# An antibody Fv against a LuxR-type helix-turn-helix protein

The starting design is an antibody Fv that rests all three heavy-chain CDR loops and two light-chain loops on a mostly helical surface. Its target is an HTH luxR-type domain-containing protein from unclassified Planctomycetota, possibly just one domain of it.

Target: MVFSAKYWDYLKKCWHLTPREIQIAKLVCMGLDNSRIGKKTGISYNTVRAHLVNIFRKMGVKGKAGLILGFIEAIQKTKF

Starting design: VH: QVQLVQSGAEVKKPGSSVKVSCKASGYTYISYRMHWVRQAPGQGLEWIGYIFLSNGNTEYNQKFKDKATITADESTNTAYMELSSLRSEDTAVYYCARSFGLDAYWGQGTLVTVSS VL: DIQMTQSPSTLSASVGDRVTITCSASSSVDVLHWYQQKPGKAPKLLIYTADKLQSGVPARFSGSGSGTEFTLTISSLQPDDFATYYCHQGKNGIWTFGQGTKVEVK

Predicted starting complex, target first:
Amino acid sequence: MVFSAKYWDYLKKCWHLTPREIQIAKLVCMGLDNSRIGKKTGISYNTVRAHLVNIFRKMGVKGKAGLILGFIEAIQKTKF
Amino acid sequence: QVQLVQSGAEVKKPGSSVKVSCKASGYTYISYRMHWVRQAPGQGLEWIGYIFLSNGNTEYNQKFKDKATITADESTNTAYMELSSLRSEDTAVYYCARSFGLDAYWGQGTLVTVSS
Amino acid sequence: DIQMTQSPSTLSASVGDRVTITCSASSSVDVLHWYQQKPGKAPKLLIYTADKLQSGVPARFSGSGSGTEFTLTISSLQPDDFATYYCHQGKNGIWTFGQGTKVEVK
């Protein structure tokens, strides 16, 4: 499932995500696993994991489910 | 809509401690920091630190690391800030504030007065 | 650590004046906000992400800038605009405020 394009810059700013981090977060929201994310982005599986750890820390969540729920909540409560 | 309601004003003697509360109304589950900000009389805004209510993780301004302790009770959606070893210089209005998307919501402020 | 410096610290102005306040950051800022504060009140968000007007804020307020240099402008000062203004950044959850700019009656 993919959010509307208008939300990605907003979501990036909400948690001060880097360009790479929001790119990876998008692919998480599309349901890709870490291996597929690595192939799509041209980085190793372990580098994907490192980015995800940073994303989770910035968002205060424990995993991919928390990432997705946090994005949904931010979108639902905005007047975008 | 989110509202932040802080505990009432406190008058304290030097050397004592104070615990200020900040309760958020409305639903908020994840991904929000509750910040504490102080403003001494006639002065600017100073960031003290934050807590994630969801996991208790904190970060502090180095200036306040030994002065302030920030905690939370997720079940009541309430953050707390305890100030220790109070001095007259700690007299200020203390605000809680929370990011929500690109907005921030502010509590009404709590005046802590430290005097003999 | 990002340090934010506002200029001027105080400015005296008359109703109708164009007022310009600047905020300079020690390193690049991704999200810059402007707040207005009146005595006894919590800060009120005016401008978010450097140049976006918060709902309910009069159109005479505007913001501009990117990177390290940002500007808040009041095109025609009104009596309600005498207040203190703060720039704010929150990168990685670490909040930094400028020292504030007090706009007072000339």

Numbering is sequential along each chain. Heavy CDR1 and CDR2 meet target K58 to G60, with CDR1 also reaching L69, G70, E73 and K77. Heavy CDR3 touches Y10, K13 and K77, and the light chain meets K13 and H16.

All structures and binding effects here come from computation, not experiment. Each mutant is built from and compared with the current lead, the best design so far.

## The heavy-chain loops

Q: Heavy S54 hydrogen-bonds to the backbone of target G60. What does S54→F do?

A: Predicted affinity decreases sharply, and the mutant has no reliable placement. Phenylalanine cannot supply serine's hydrogen bond and probably crowds the target loop.

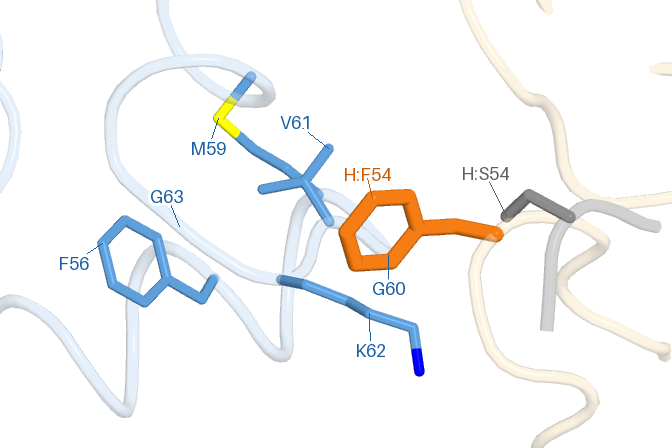
Heavy S54→F overlaid on the earlier pose near target M59, G60 and V61, with the old side chain gray, the new one orange and target residues blue. Each close-up shows one of several predicted models, with close polar atoms joined by dashes; the text follows the consensus of the predictions, so the two can differ.

Q: Heavy Y105, in CDR3, has no lasting target contact. What follows from Y105→R?

A: A predicted gain makes this the current lead. R105 also stays off the target, so the effect is probably indirect. Heavy F100 gains contact with target W15, and heavy Y27 trades its bond to K77 for one to E73, while heavy Y29 and I30 lose contacts.

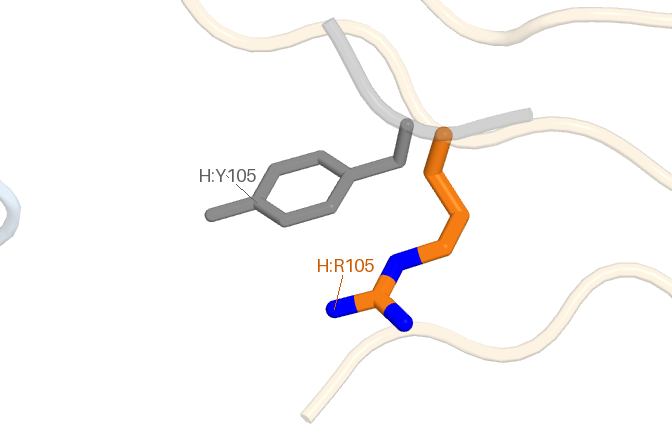
Heavy Y105→R, with no target residue close enough to draw.

Q: Heavy G101 grazes target C14. How does G101→T fare?

A: The predicted loss is large, and the docking becomes uncertain. CDR3 may need glycine's small size or backbone freedom here.

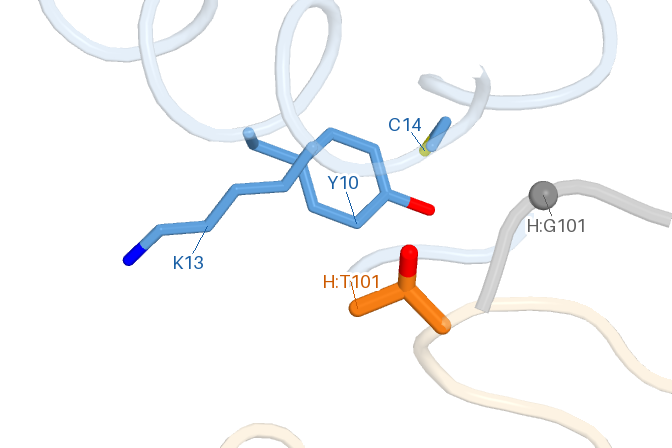
Heavy G101→T overlaid on the earlier pose beside target Y10, K13 and C14.

Q: Heavy S31 bonds to target G60's backbone, and heavy F100 lies against W15, E73, A74 and K77. What about S31→N with F100→H?

A: Predicted affinity decreases, with no dependable pose. Histidine may be too polar for that patch, or asparagine too long for the bond; the pair cannot separate them.

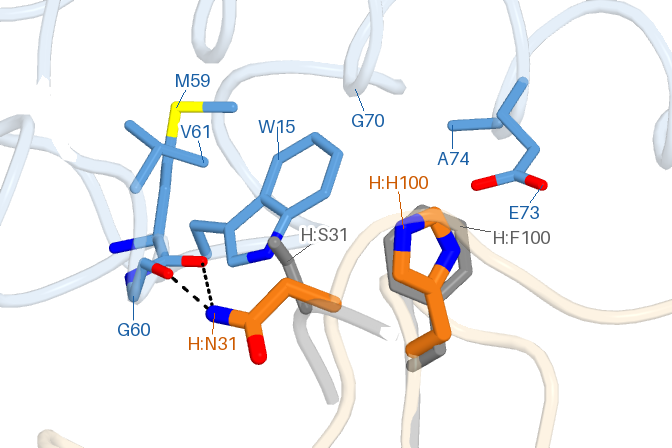
Heavy S31→N and F100→H near target W15, G60, E73 and A74.

Q: Heavy R33 only brushes target K58 in the current lead. What happens with R33→E?

A: A large predicted loss follows, and the pose is unresolved. Opposite charges might seem attractive, but the starting arginine bonds to K58's backbone, a role glutamate probably cannot fill.

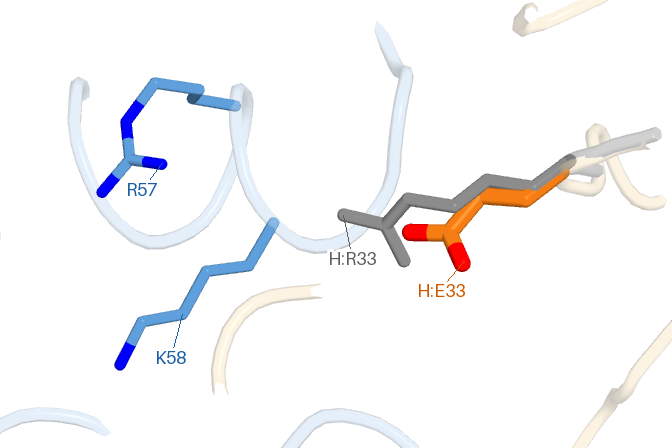
Heavy R33→E overlaid on the earlier pose beside target R57 and K58.

Q: What does heavy F100→G do, given the ring's contacts with target W15, E73, A74 and K77?

A: Predicted affinity falls steeply, with no settled placement. Removing the ring probably leaves a gap between the target's helices and loosens CDR3.

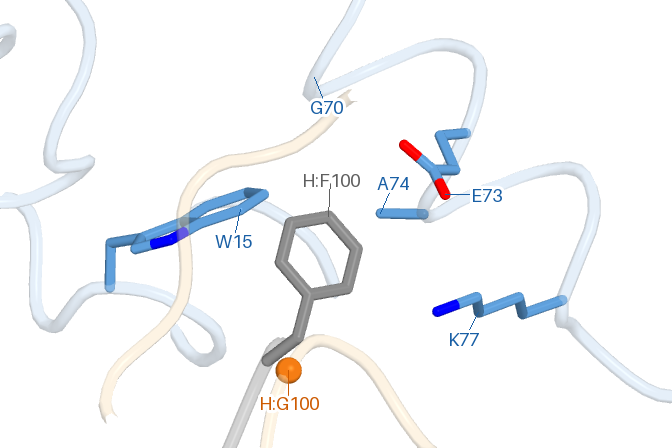
Heavy F100→G among target W15, G70, E73, A74 and K77.

Q: Heavy L102 nestles against target Y10, K13 and C14. How does L102→T compare?

A: It brings a large predicted loss and an uncertain pose. Shorter, more polar threonine likely covers this largely nonpolar surface poorly.

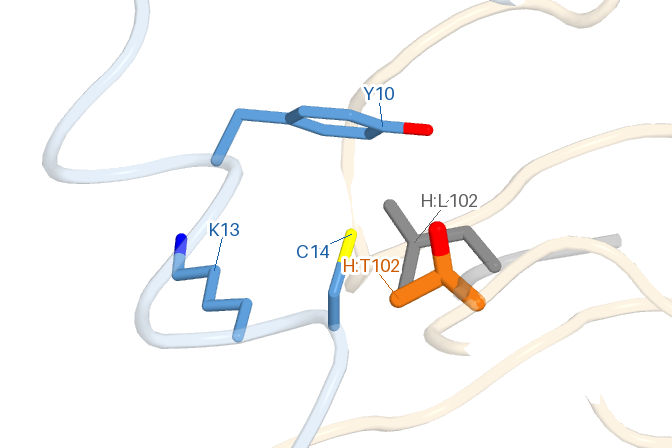
Heavy L102→T beside target Y10, K13 and C14.

Q: Heavy F52 covers target M59 and G60. What comes of F52→S?

A: Predicted affinity decreases greatly, and no reliable complex emerges. Glycine leaves the target backbone accessible to a flat ring, whose coverage serine probably cannot replace.

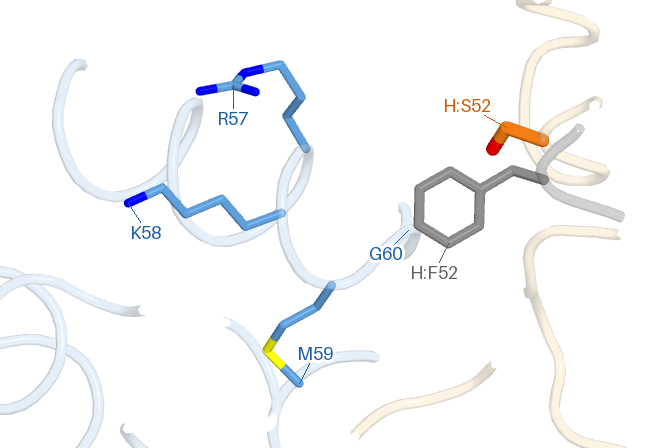
Heavy F52→S beside target K58, M59 and G60.

## Light CDR3 and the surface near target K58

Q: Light K91 rests on target H16, while light N92 skims H16 and K58. What do K91→N and N92→D do together?

A: Predicted affinity increases, and both are carried forward. The new residues make only glancing contacts, and light D30 loses its hydrogen bond to H16. More negative charge may suit nearby target R57 and K58, though neither substitution is isolated.

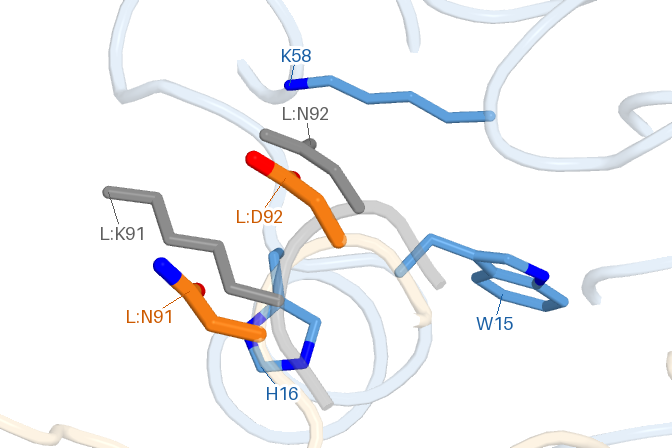
Light K91→N and N92→D near target W15, H16 and K58.

Q: Heavy R33 now hydrogen-bonds to target K58's backbone. What is the effect of R33→L?

A: The predicted loss is large, with the placement in doubt. Leucine, like glutamate, lacks arginine's reach and hydrogen-bond donors, which may explain both results.

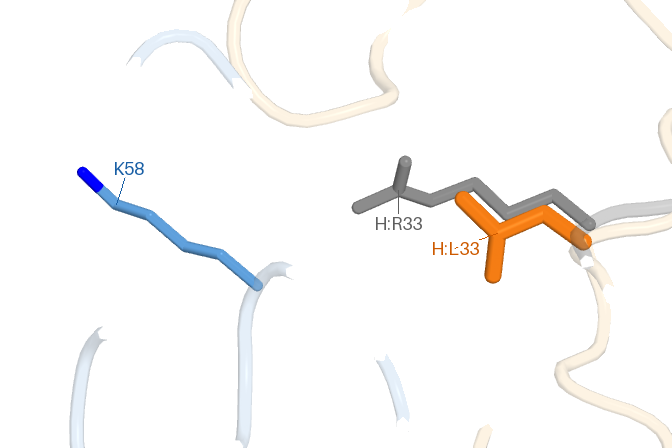
Heavy R33→L overlaid on the earlier pose beside target K58.

Q: Light D92 lightly touches target H16 and K58. Where does D92→T lead?

A: Predicted affinity decreases. T92 grazes only H16, and light V31 loses its contact with that histidine. This single substitution suggests that negative charge helps here.

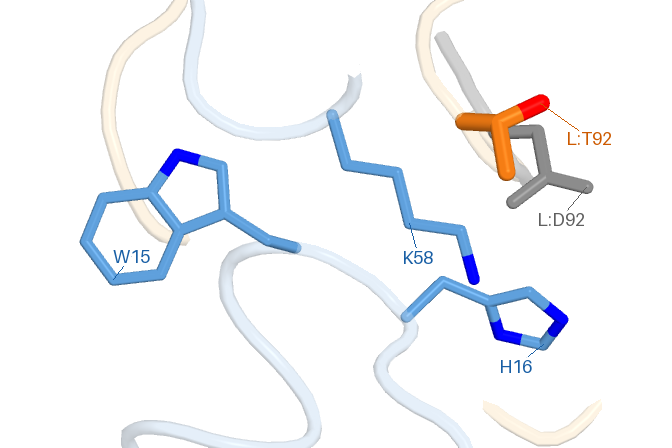
Light D92→T near target W15, H16 and K58.

Q: Light G90 bonds to target H16 through its own backbone. What does G90→S change?

A: It yields a predicted gain and becomes the current lead. S90 makes no persistent target contact, but light D30 forms a salt bridge with K13, and light D92 settles against K58. Serine may reshape the loop to its neighbors' benefit.

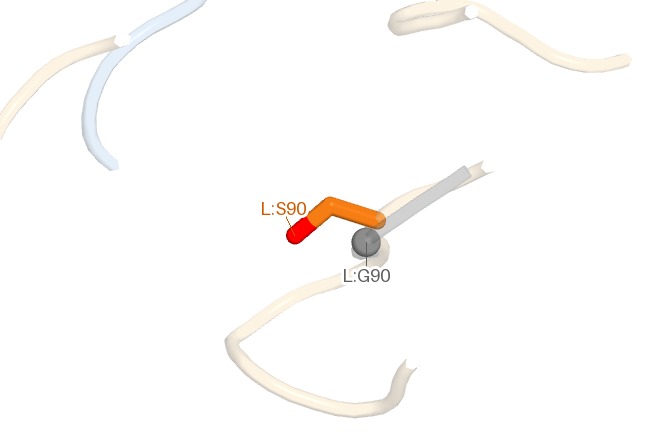
Light G90→S, with no target residue close enough to draw.

## Across the heavy- and light-chain contacts

Q: Heavy S31 bonds to target G60's backbone, and heavy L102 contacts Y10, K13 and C14. How do S31→F and L102→V fare?

A: Predicted affinity drops sharply. F31 lies on G60 and V61 without the hydrogen bond, and V102 no longer reaches K13. Light D30 loses its salt bridge, and heavy R98 nears the like-charged K77. Either substitution could be responsible.

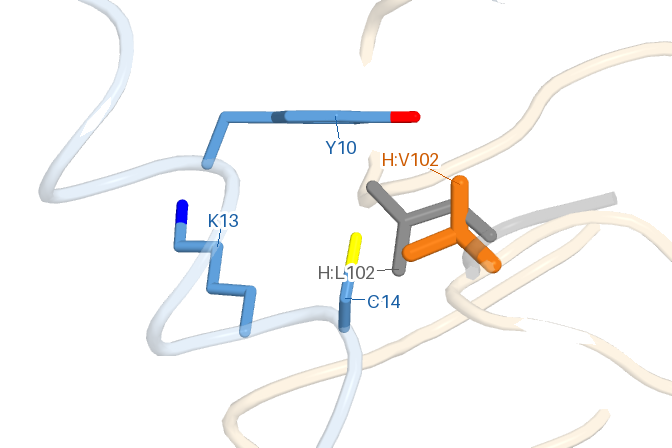
Heavy L102→V beside target Y10, K13 and C14.

Q: Heavy Y29 leans on target E73, and light D30 pairs with K13. What about heavy Y29→I plus light D30→Y?

A: The result is a large predicted loss without a trustworthy pose. Removing the aromatic contact, the salt bridge or both could explain it.

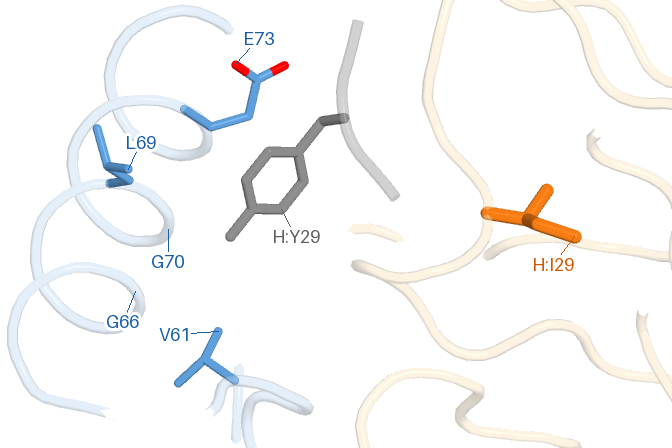
Heavy Y29→I overlaid on the earlier pose near target L69, G70 and E73.

Q: Heavy F52 covers target M59 and G60, while heavy F100 meets W15, E73, A74 and K77. What follows from F52→N with F100→L?

A: Predicted affinity decreases markedly, and the docking is unclear. Losing two broad rings probably weakens packing, although their shares are unknown.

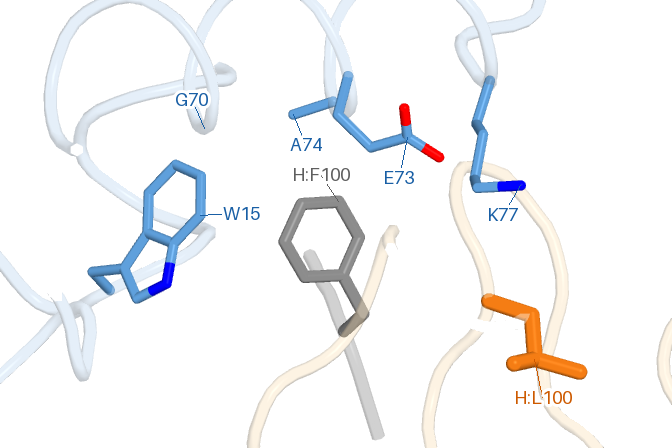
Heavy F100→L overlaid on the earlier pose near target W15, E73, A74 and K77.

Q: Heavy I30 has no consistent contact at this stage; light D92 forms a salt bridge with target R57 and touches K58. What do heavy I30→T and light D92→N do?

A: They give a large predicted loss. T30 stays clear of the target, while N92 turns to H16, bonding through its backbone. The lost salt bridge is a plausible cause, but the heavy-chain substitution may contribute.

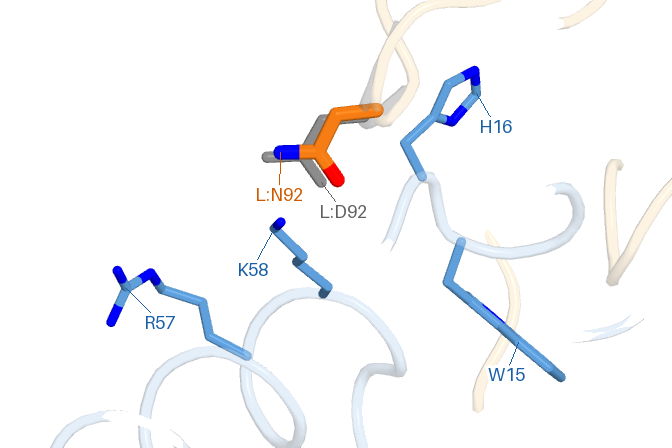
Light D92→N near target H16, R57 and K58.

Q: Heavy Y27 no longer holds a target contact, and light framework Y48 just grazes K79. How do heavy Y27→Q and light Y48→Q compare?

A: Predicted affinity increases, and the pair joins the current lead. Neither glutamine engages the target steadily, and light D30's salt bridge with K13 becomes simple packing. These contacts do not explain the gain.

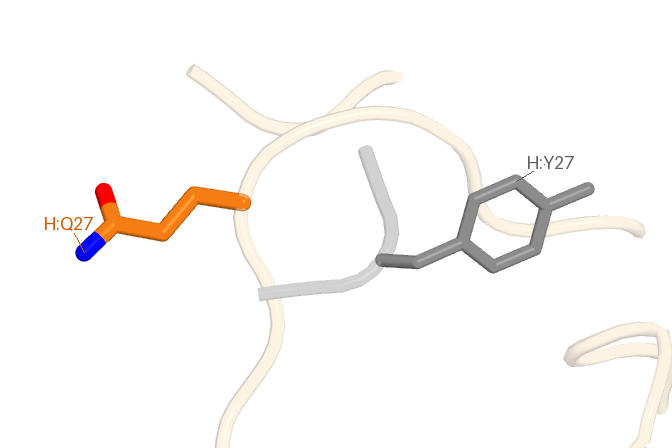
Heavy Y27→Q, with the old binder overlaid on the new pose and no target residue close enough to draw.

Q: Heavy F100 touches target W15, E73, A74 and K77, and light D92 engages R57 and K58. What happens with heavy F100→L and light D92→N?

A: The predicted loss is large. L100 retains only K77 and N92 only K58, while heavy D103 loses its salt bridge with K77. Both reduced packing and lost charge pairing may contribute.

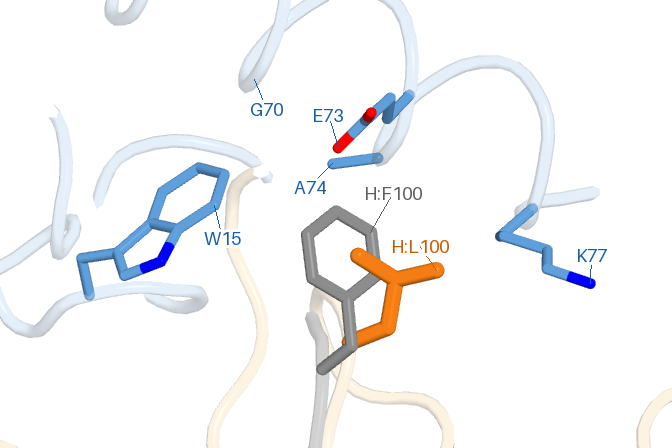
Heavy F100→L among target W15, G70, E73, A74 and K77.

## The assembled interface

The best design carries heavy Y27→Q and Y105→R, with light Y48→Q, G90→S, K91→N and N92→D. Its predicted affinity is far above that of the start, and its interface is modelled with confidence.

Final design: VH: QVQLVQSGAEVKKPGSSVKVSCKASGQTYISYRMHWVRQAPGQGLEWIGYIFLSNGNTEYNQKFKDKATITADESTNTAYMELSSLRSEDTAVYYCARSFGLDARWGQGTLVTVSS VL: DIQMTQSPSTLSASVGDRVTITCSASSSVDVLHWYQQKPGKAPKLLIQTADKLQSGVPARFSGSGSGTEFTLTISSLQPDDFATYYCHQSNDGIWTFGQGTKVEVK

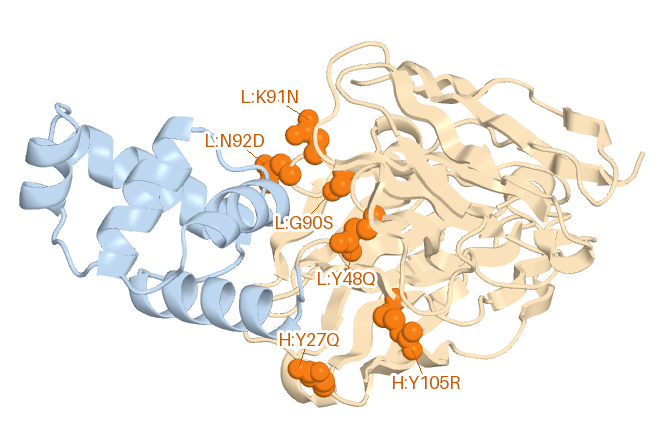
The whole final complex, with the target pale blue, the binder pale orange and side chains that differ from the start as orange spheres.

## What this target wants

The predictions favor three hydrophobic anchors: an aromatic ring at heavy 100 against target W15, E73, A74 and K77, another at heavy 52 over M59 and G60, and leucine at heavy 102 against Y10, K13 and C14. Heavy 101 is best left as glycine.

The target backbone from K58 to G60 suits hydrogen-bond donors: arginine at heavy 33, serine at heavy 54 and, less certainly, serine at heavy 31. Its basic side chains suit acids, notably light D92 opposite R57. Heavy D103 pairs with K77 and light N91 bonds to H16, though neither is tested alone. Indirect changes such as heavy R105 and light S90 also bring predicted gains.

The predictions argue against shrinking the anchors, adding bulk at heavy 54 or 101, replacing heavy R33 with an acidic or nonpolar residue, and neutralizing light D92.